The target is the Microcin J25-processing protein McjB C-terminal domain-containing protein from Actinomycetes.

Target sequence: MVSVPVALGERARLSFAERCAALGCAAVARVLVSRSPRTLCRVLEAVRRGARPATEPQAARARHAVVTVSVRCAGNGCLQRSVATVLLCRLRGRWPQWCTGVRTEPFRAHAWVAVDGRPVGEPDDTRLYRPLLRVPR

Starting nanobody binder, numbered sequentially: EVQLVESGGGLVQPGGSLTLSCAASGFTISKYDVAWYRQAPGKKRELVAGVPVFEGPFYMDSVKGRFTISRDNAKNSVYLQMNSLRAEDTAVYYCAAVSIDTGEIEYWGQGTLVTVSS

Computed backbone of the complex, before any changes:
Amino acid sequence: MVSVPVALGERARLSFAERCAALGCAAVARVLVSRSPRTLCRVLEAVRRGARPATEPQAARARHAVVTVSVRCAGNGCLQRSVATVLLCRLRGRWPQWCTGVRTEPFRAHAWVAVDGRPVGEPDDTRLYRPLLRVPR
Amino acid sequence: EVQLVESGGGLVQPGGSLTLSCAASGFTISKYDVAWYRQAPGKKRELVAGVPVFEGPFYMDSVKGRFTISRDNAKNSVYLQMNSLRAEDTAVYYCAAVSIDTGEIEYWGQGTLVTVSS
């Protein structure tokens, strides 16, 4: 007999308003990542204007909301996830660092959010990526 | 239909130069981090150089200063300029495209042979 229900129940604690905001950000992010990379970067730089820096808990909450409402963002859609996360932080007046990077062994790409240079909610192997702070605070 | 095609390989003398091309068809190369790999006989395939979407090019130590990678999004292509070629550069060269959306390699080319021989 396997007992896992407690862990599953704790993952779904979002208000209706939080779900709607996260869904909206995920949808907007999907559109933005379908555009040219130059357009994506220009839009994110514009959206950042006027935001205060995010704290690590704020960025973590936004990331959690995004992965809770979007299967693609919970899975291998790292670009959409990272964009949706910074957009949700922006709706709350905050901006974390939006980062992209590559690793060479093997060659892979990744996109994430960071606070004070530290990736938020990412596996430990994210440190193997050479970080580029594409849209800093 | 959807593919990467390498070209430009051939026989060249030590110290010579070649330009390899990697042309994408059926998809837009500007949304992909592109790298060149090579595989010499009896060796593992190894990374040579790359040109990510969001940052400048990088080179492995064995080719730094001799090879230059460049991207031409208007021609949907990536190029590898190889100068000062040595016998140890002899290999089949492959390009690979990594999706910036997922971070995974989506396409490999078929390879083009470079032989550096007297």

All structures and binding changes here are computational predictions, not measurements.

## Mutant 1

Problem: The starting design is the first reference. What happens when P52->Y puts a large aromatic ring into its CDR2 loop?

Solution: Predicted binding is greatly reduced. Tyrosine keeps proline's contact with target V102 and adds target F107 and L132, but binder V98 and E104 both lose hold of target R108. The extra packing may not repay those losses, which include a salt bridge. The reference stays.

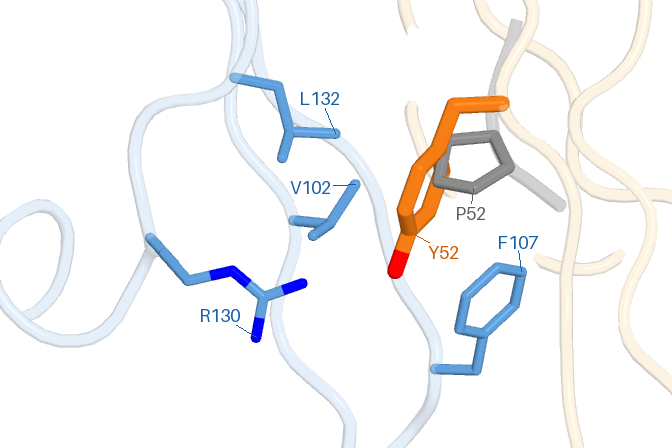
P52->Y beside target V102, F107, R130 and L132, with the old side chain gray, the new one orange and target residues blue. These views use one predicted model apiece and draw its polar contacts as dashes; the text follows the consensus of the predictions, so the two can differ.

## Mutant 2

Problem: How does the binder fare with K31->R in CDR1, P52->N in CDR2 and S99->R in CDR3?

Solution: It is a poorer predicted binder and is set aside. The hydrogen bonds from position 31 shift along the target backbone, from V33 and S34 to S34 and R35. Position 52 trades target V102 for L132, binder R99 finds no stable partner, and binder V98 loses target R108. No single edit can be blamed.

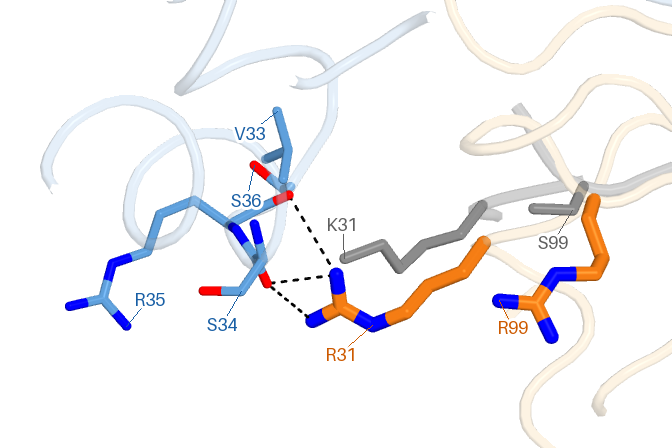
K31->R and S99->R, with target V33, S34, R35 and S36.

## Mutant 3

Problem: D33->N removes a negative charge from CDR1 while keeping the side chain's shape. Does it matter?

Solution: The edit is predicted to strengthen binding. Both side chains rest against target F107, and a neutral amide is plausibly easier to bury beside that ring than a carboxylate. Binder F54 also gains a backbone hydrogen bond to target R134. This mutant becomes the reference.

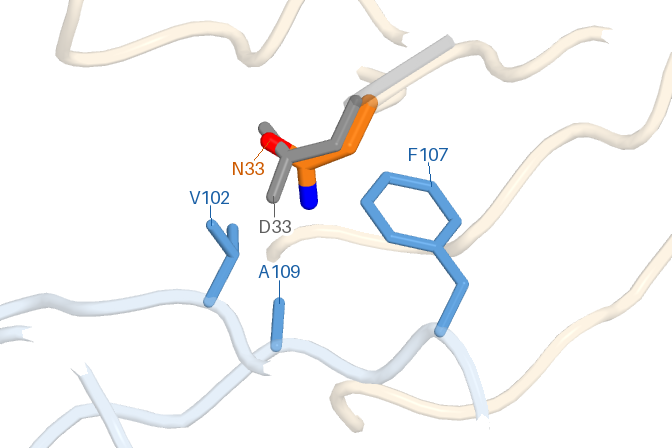
D33->N near target V102, F107 and A109.

## Mutant 4

Problem: What follows when K31->D reverses a charge in CDR1?

Solution: The mutant is a far poorer predicted binder, so K31 stays. Lysine hydrogen-bonds to the backbone of target V33, near a helix end, whereas aspartate only grazes target S36 and P37. An acid probably suits the backbone carbonyls there badly. New salt bridges from binder D101 to target R30 and R72 do not compensate.

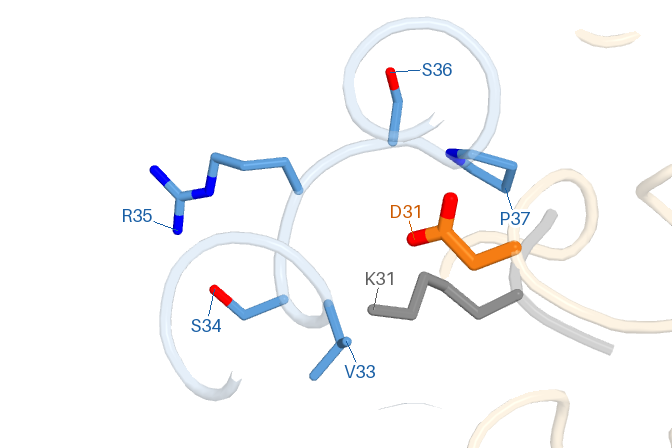
K31->D alongside target V33 through P37.

## Mutant 5

Problem: E55->R swaps an acid for a base in CDR2. Which way does predicted binding move?

Solution: Predicted binding is reduced, and the edit is dropped. Glutamate hardly reaches the target, while arginine lies against target L132 and hydrogen-bonds to the backbone of target P131. Binder F54 gains target L133 but loses its bond to target R134. These mixed changes do not clearly explain the decline.

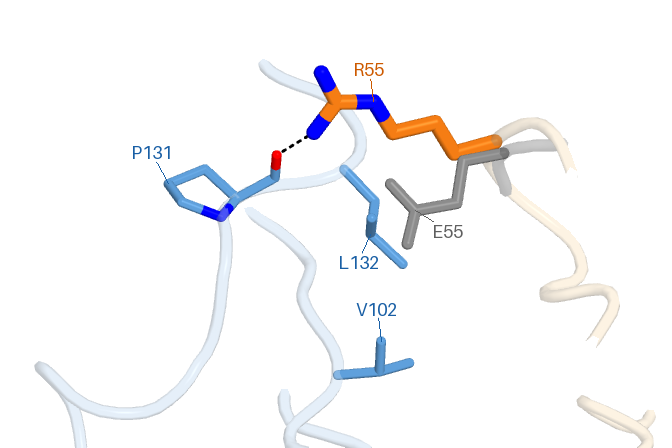
E55->R with target V102, P131 and L132.

## Mutant 6

Problem: What comes of combining V34->I in CDR1 with P52->Y and F58->D in CDR2?

Solution: Predicted binding is improved, and all three edits enter the reference. Binder Y52 again spans target V102, F107 and L132, while I34, like valine, only brushes the target. Position 58 exchanges packing against target T104 and F107 for a salt bridge with target R130.

Unlike in mutant 1, tyrosine arrives without costing contacts to target R108. Its value may depend on its neighbors, now including binder N33 and D58, but the gain belongs to the combination.

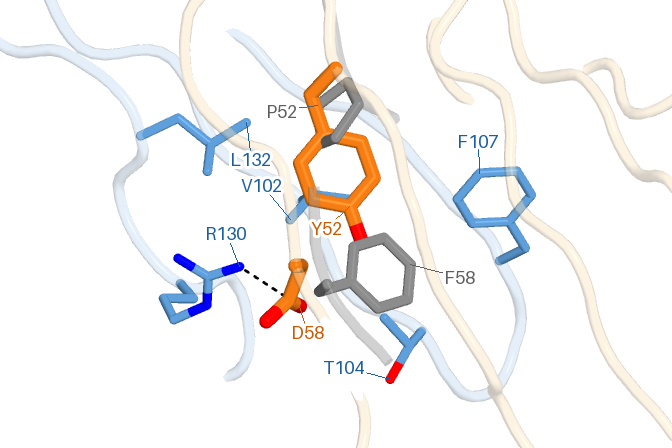
P52->Y and F58->D among target V102, T104, F107, R130 and L132.

## Mutant 7

Problem: A97->F adds considerable bulk near the base of CDR3. What is the effect?

Solution: Predicted binding is essentially unchanged. Phenylalanine, like alanine, makes only glancing contact with target F107, so the added ring seems to contribute little to the interface. The reference keeps A97.

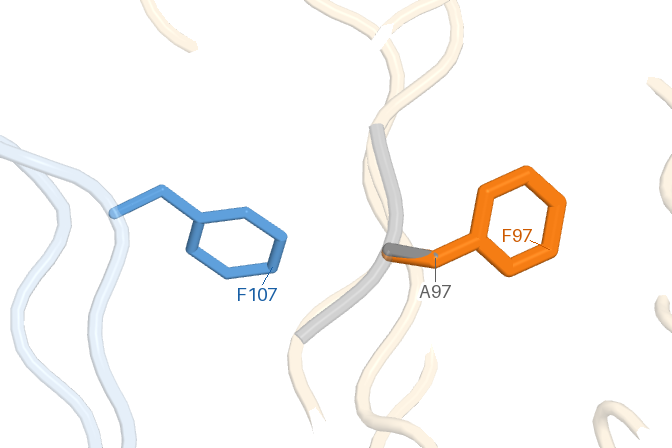
A97->F near target F107.

## Mutant 8

Problem: A35->Y in CDR1 joins V53->M and D58->E in CDR2. How do three larger side chains fare?

Solution: They are predicted to weaken binding severely and are discarded. In the reference, these positions meet target F107, P37 and R130, respectively. The mutant cannot be placed reliably on the target, so its contacts are unknown. Crowding of target F107 by the tyrosine is one possible cause.

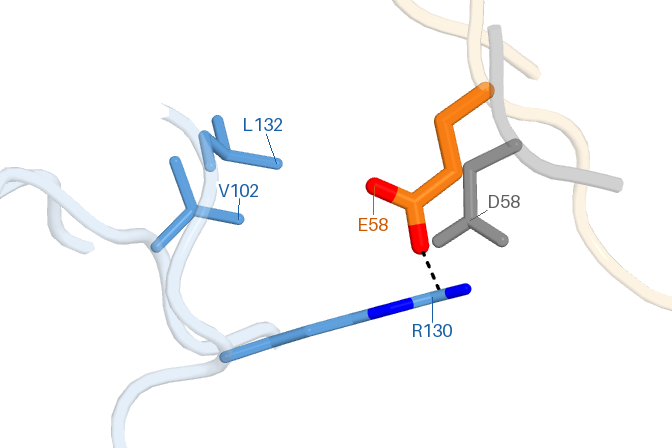
D58->E with target V102, R130 and L132.

## Mutant 9

Problem: What results from K31->H in CDR1, E55->R in CDR2 and E106->A in CDR3?

Solution: This is a better predicted binder and becomes the reference. Where lysine bonded to target V33, histidine sits against target S34 and hydrogen-bonds to the backbone of target R35. Position 106 gives up a salt bridge with target R108 for nonpolar contact with target F107.

Binder R55 keeps the contact with target L132 but brings a like charge near target R130. Since E55->R alone was unfavorable earlier, the other edits may supply the gain, though neither is tested alone.

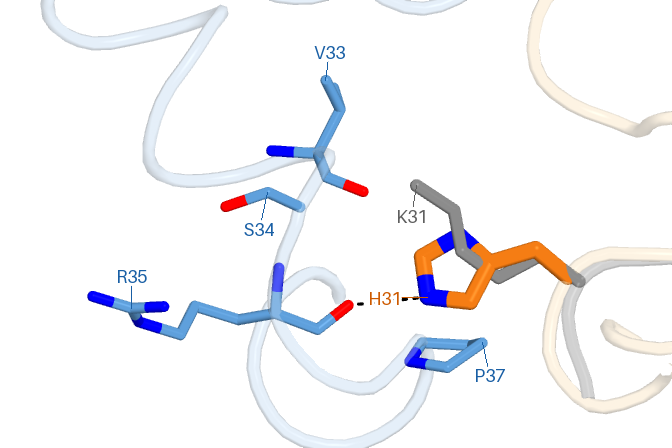
K31->H beside target V33, S34, R35 and P37.

## Mutant 10

Problem: A35->M puts a long, flexible, nonpolar side chain into CDR1. What does that do?

Solution: Predicted binding falls sharply, and A35 is retained. Alanine's methyl group lies against target F107, while the methionine mutant yields no trustworthy bound structure. Together with mutant 8, this suggests that only a small residue fits here.

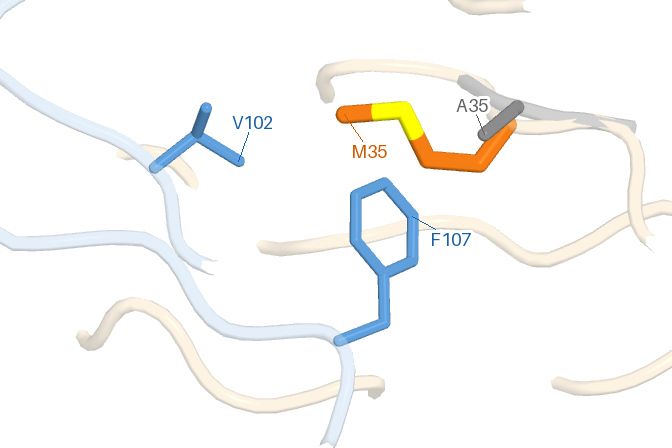
A35->M laid onto the earlier design's pose, with target V102 and F107.

## Mutant 11

Problem: How do S30->D in CDR1, R55->T in CDR2 and D101->I in CDR3 act together?

Solution: Predicted binding stays about level, so the reference stands. Position 30 still skims target P37, and threonine still meets target L132, although binder H31 loses its packing with target S34. Isoleucine preserves the backbone hydrogen bonds to target C78 and L79, which may explain why so different a side chain is tolerated.

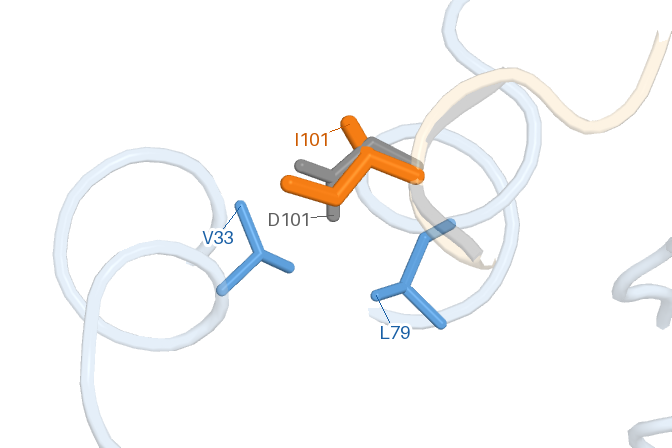
D101->I near target V33 and L79.

## Mutant 12

Problem: What if D101->I in CDR3 comes instead with H31->E in CDR1 and R55->V in CDR2?

Solution: The result is a much poorer predicted binder and is not kept. No dependable pose shows what becomes of the reference's contacts with target S34, R35, C78, L79 and L132. H31->E is the likeliest cause, by inference: an acid there was costly in mutant 4, and mutant 11 tolerated D101->I with a valine-sized residue at 55.

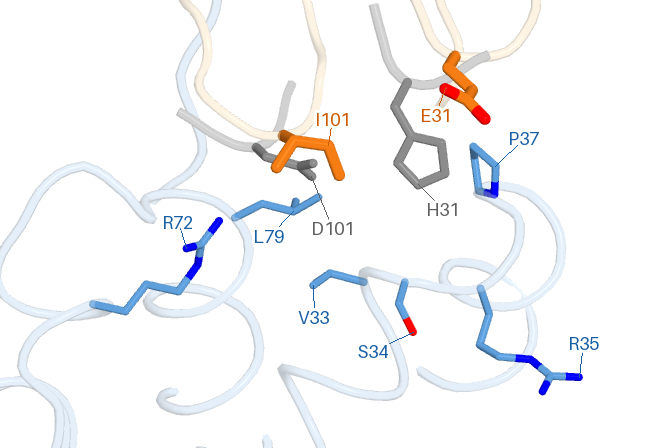
D101->I and H31->E, with target V33, S34, R35, P37, R72 and L79.

## Mutant 13

Problem: I105->L moves a side-chain branch in CDR3. Does the prediction respond?

Solution: There is no appreciable change in predicted binding. Neither isomer holds a lasting contact with the target, and although binder Y52 slips off target F107, that has little apparent cost. The reference keeps I105.

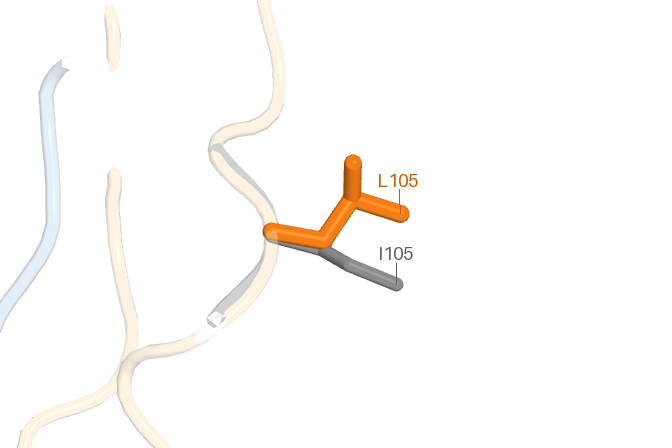
I105->L, with no target residue close enough to draw.

## Mutant 14

Problem: What happens with R55->Y in CDR2 plus G103->V and E104->Y in CDR3?

Solution: The set is predicted to weaken binding greatly and is dropped. Binder Y55 still meets target L132, and position 104 remains peripheral. Position 103, however, switches its backbone hydrogen bond from target A109 to N76 and presses against target C78. Replacing glycine with a branched residue may reshape the loop, though that edit is not isolated.

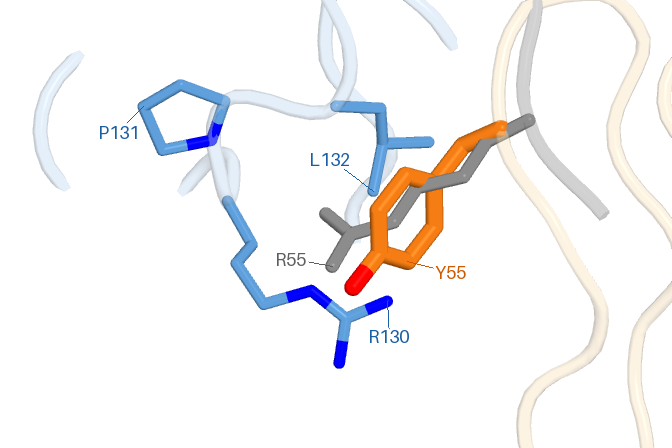
R55->Y beside target R130, P131 and L132.

## Mutant 15

Problem: V98->D replaces a nonpolar CDR3 residue with an acid of similar size. How does it fare?

Solution: Predicted binding is much reduced, so V98 stays. Aspartate touches target F107, R108 and A109, as valine does, and adds a hydrogen bond to the A109 backbone. Yet backbone bonds from binder D101 to target C78 and from binder G103 to target A109 disappear. Burying a charge here probably unsettles the loop.

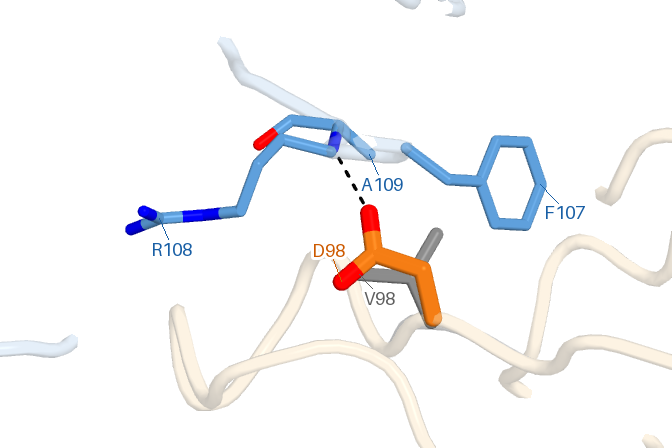
V98->D against target F107, R108 and A109.

## The best design and its lessons

Mutant 9 is the best design, a far better predicted binder than the start. It carries K31->H, D33->N, V34->I, P52->Y, E55->R, F58->D and E106->A.

Final sequence: EVQLVESGGGLVQPGGSLTLSCAASGFTISHYNIAWYRQAPGKKRELVAGVYVFRGPDYMDSVKGRFTISRDNAKNSVYLQMNSLRAEDTAVYYCAAVSIDTGEIAYWGQGTLVTVSS

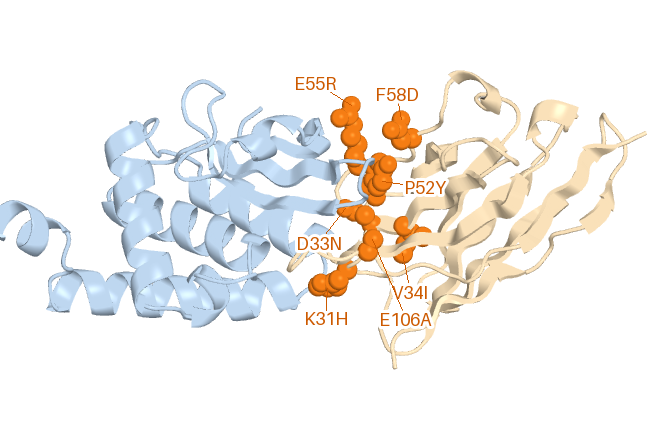
The final complex, with the target pale blue, the binder pale orange and side chains that differ from the start as orange spheres.

The predictions favor uncharged surroundings for target F107, supplied by binder A35, Y37, Y52, A96, V98 and A106. They prefer a small residue at 35, a nonpolar one at 98 and asparagine over aspartate at 33. Binder Y52 is favored only in a combination that includes D58, the salt-bridge partner of target R130.

Binder F54 covers a nonpolar patch of target P37, C41, W98, T100 and L133, though no substitute is tested. CDR3 attaches through backbone hydrogen bonds at 101 and 103, where the first tolerates isoleucine and the second seems best left as glycine. At binder position 31, the predictions favor a hydrogen-bond donor such as histidine or lysine. They argue against acids at 31 or 98, bulk at 35, and new contacts gained at the expense of CDR3's existing backbone bonds.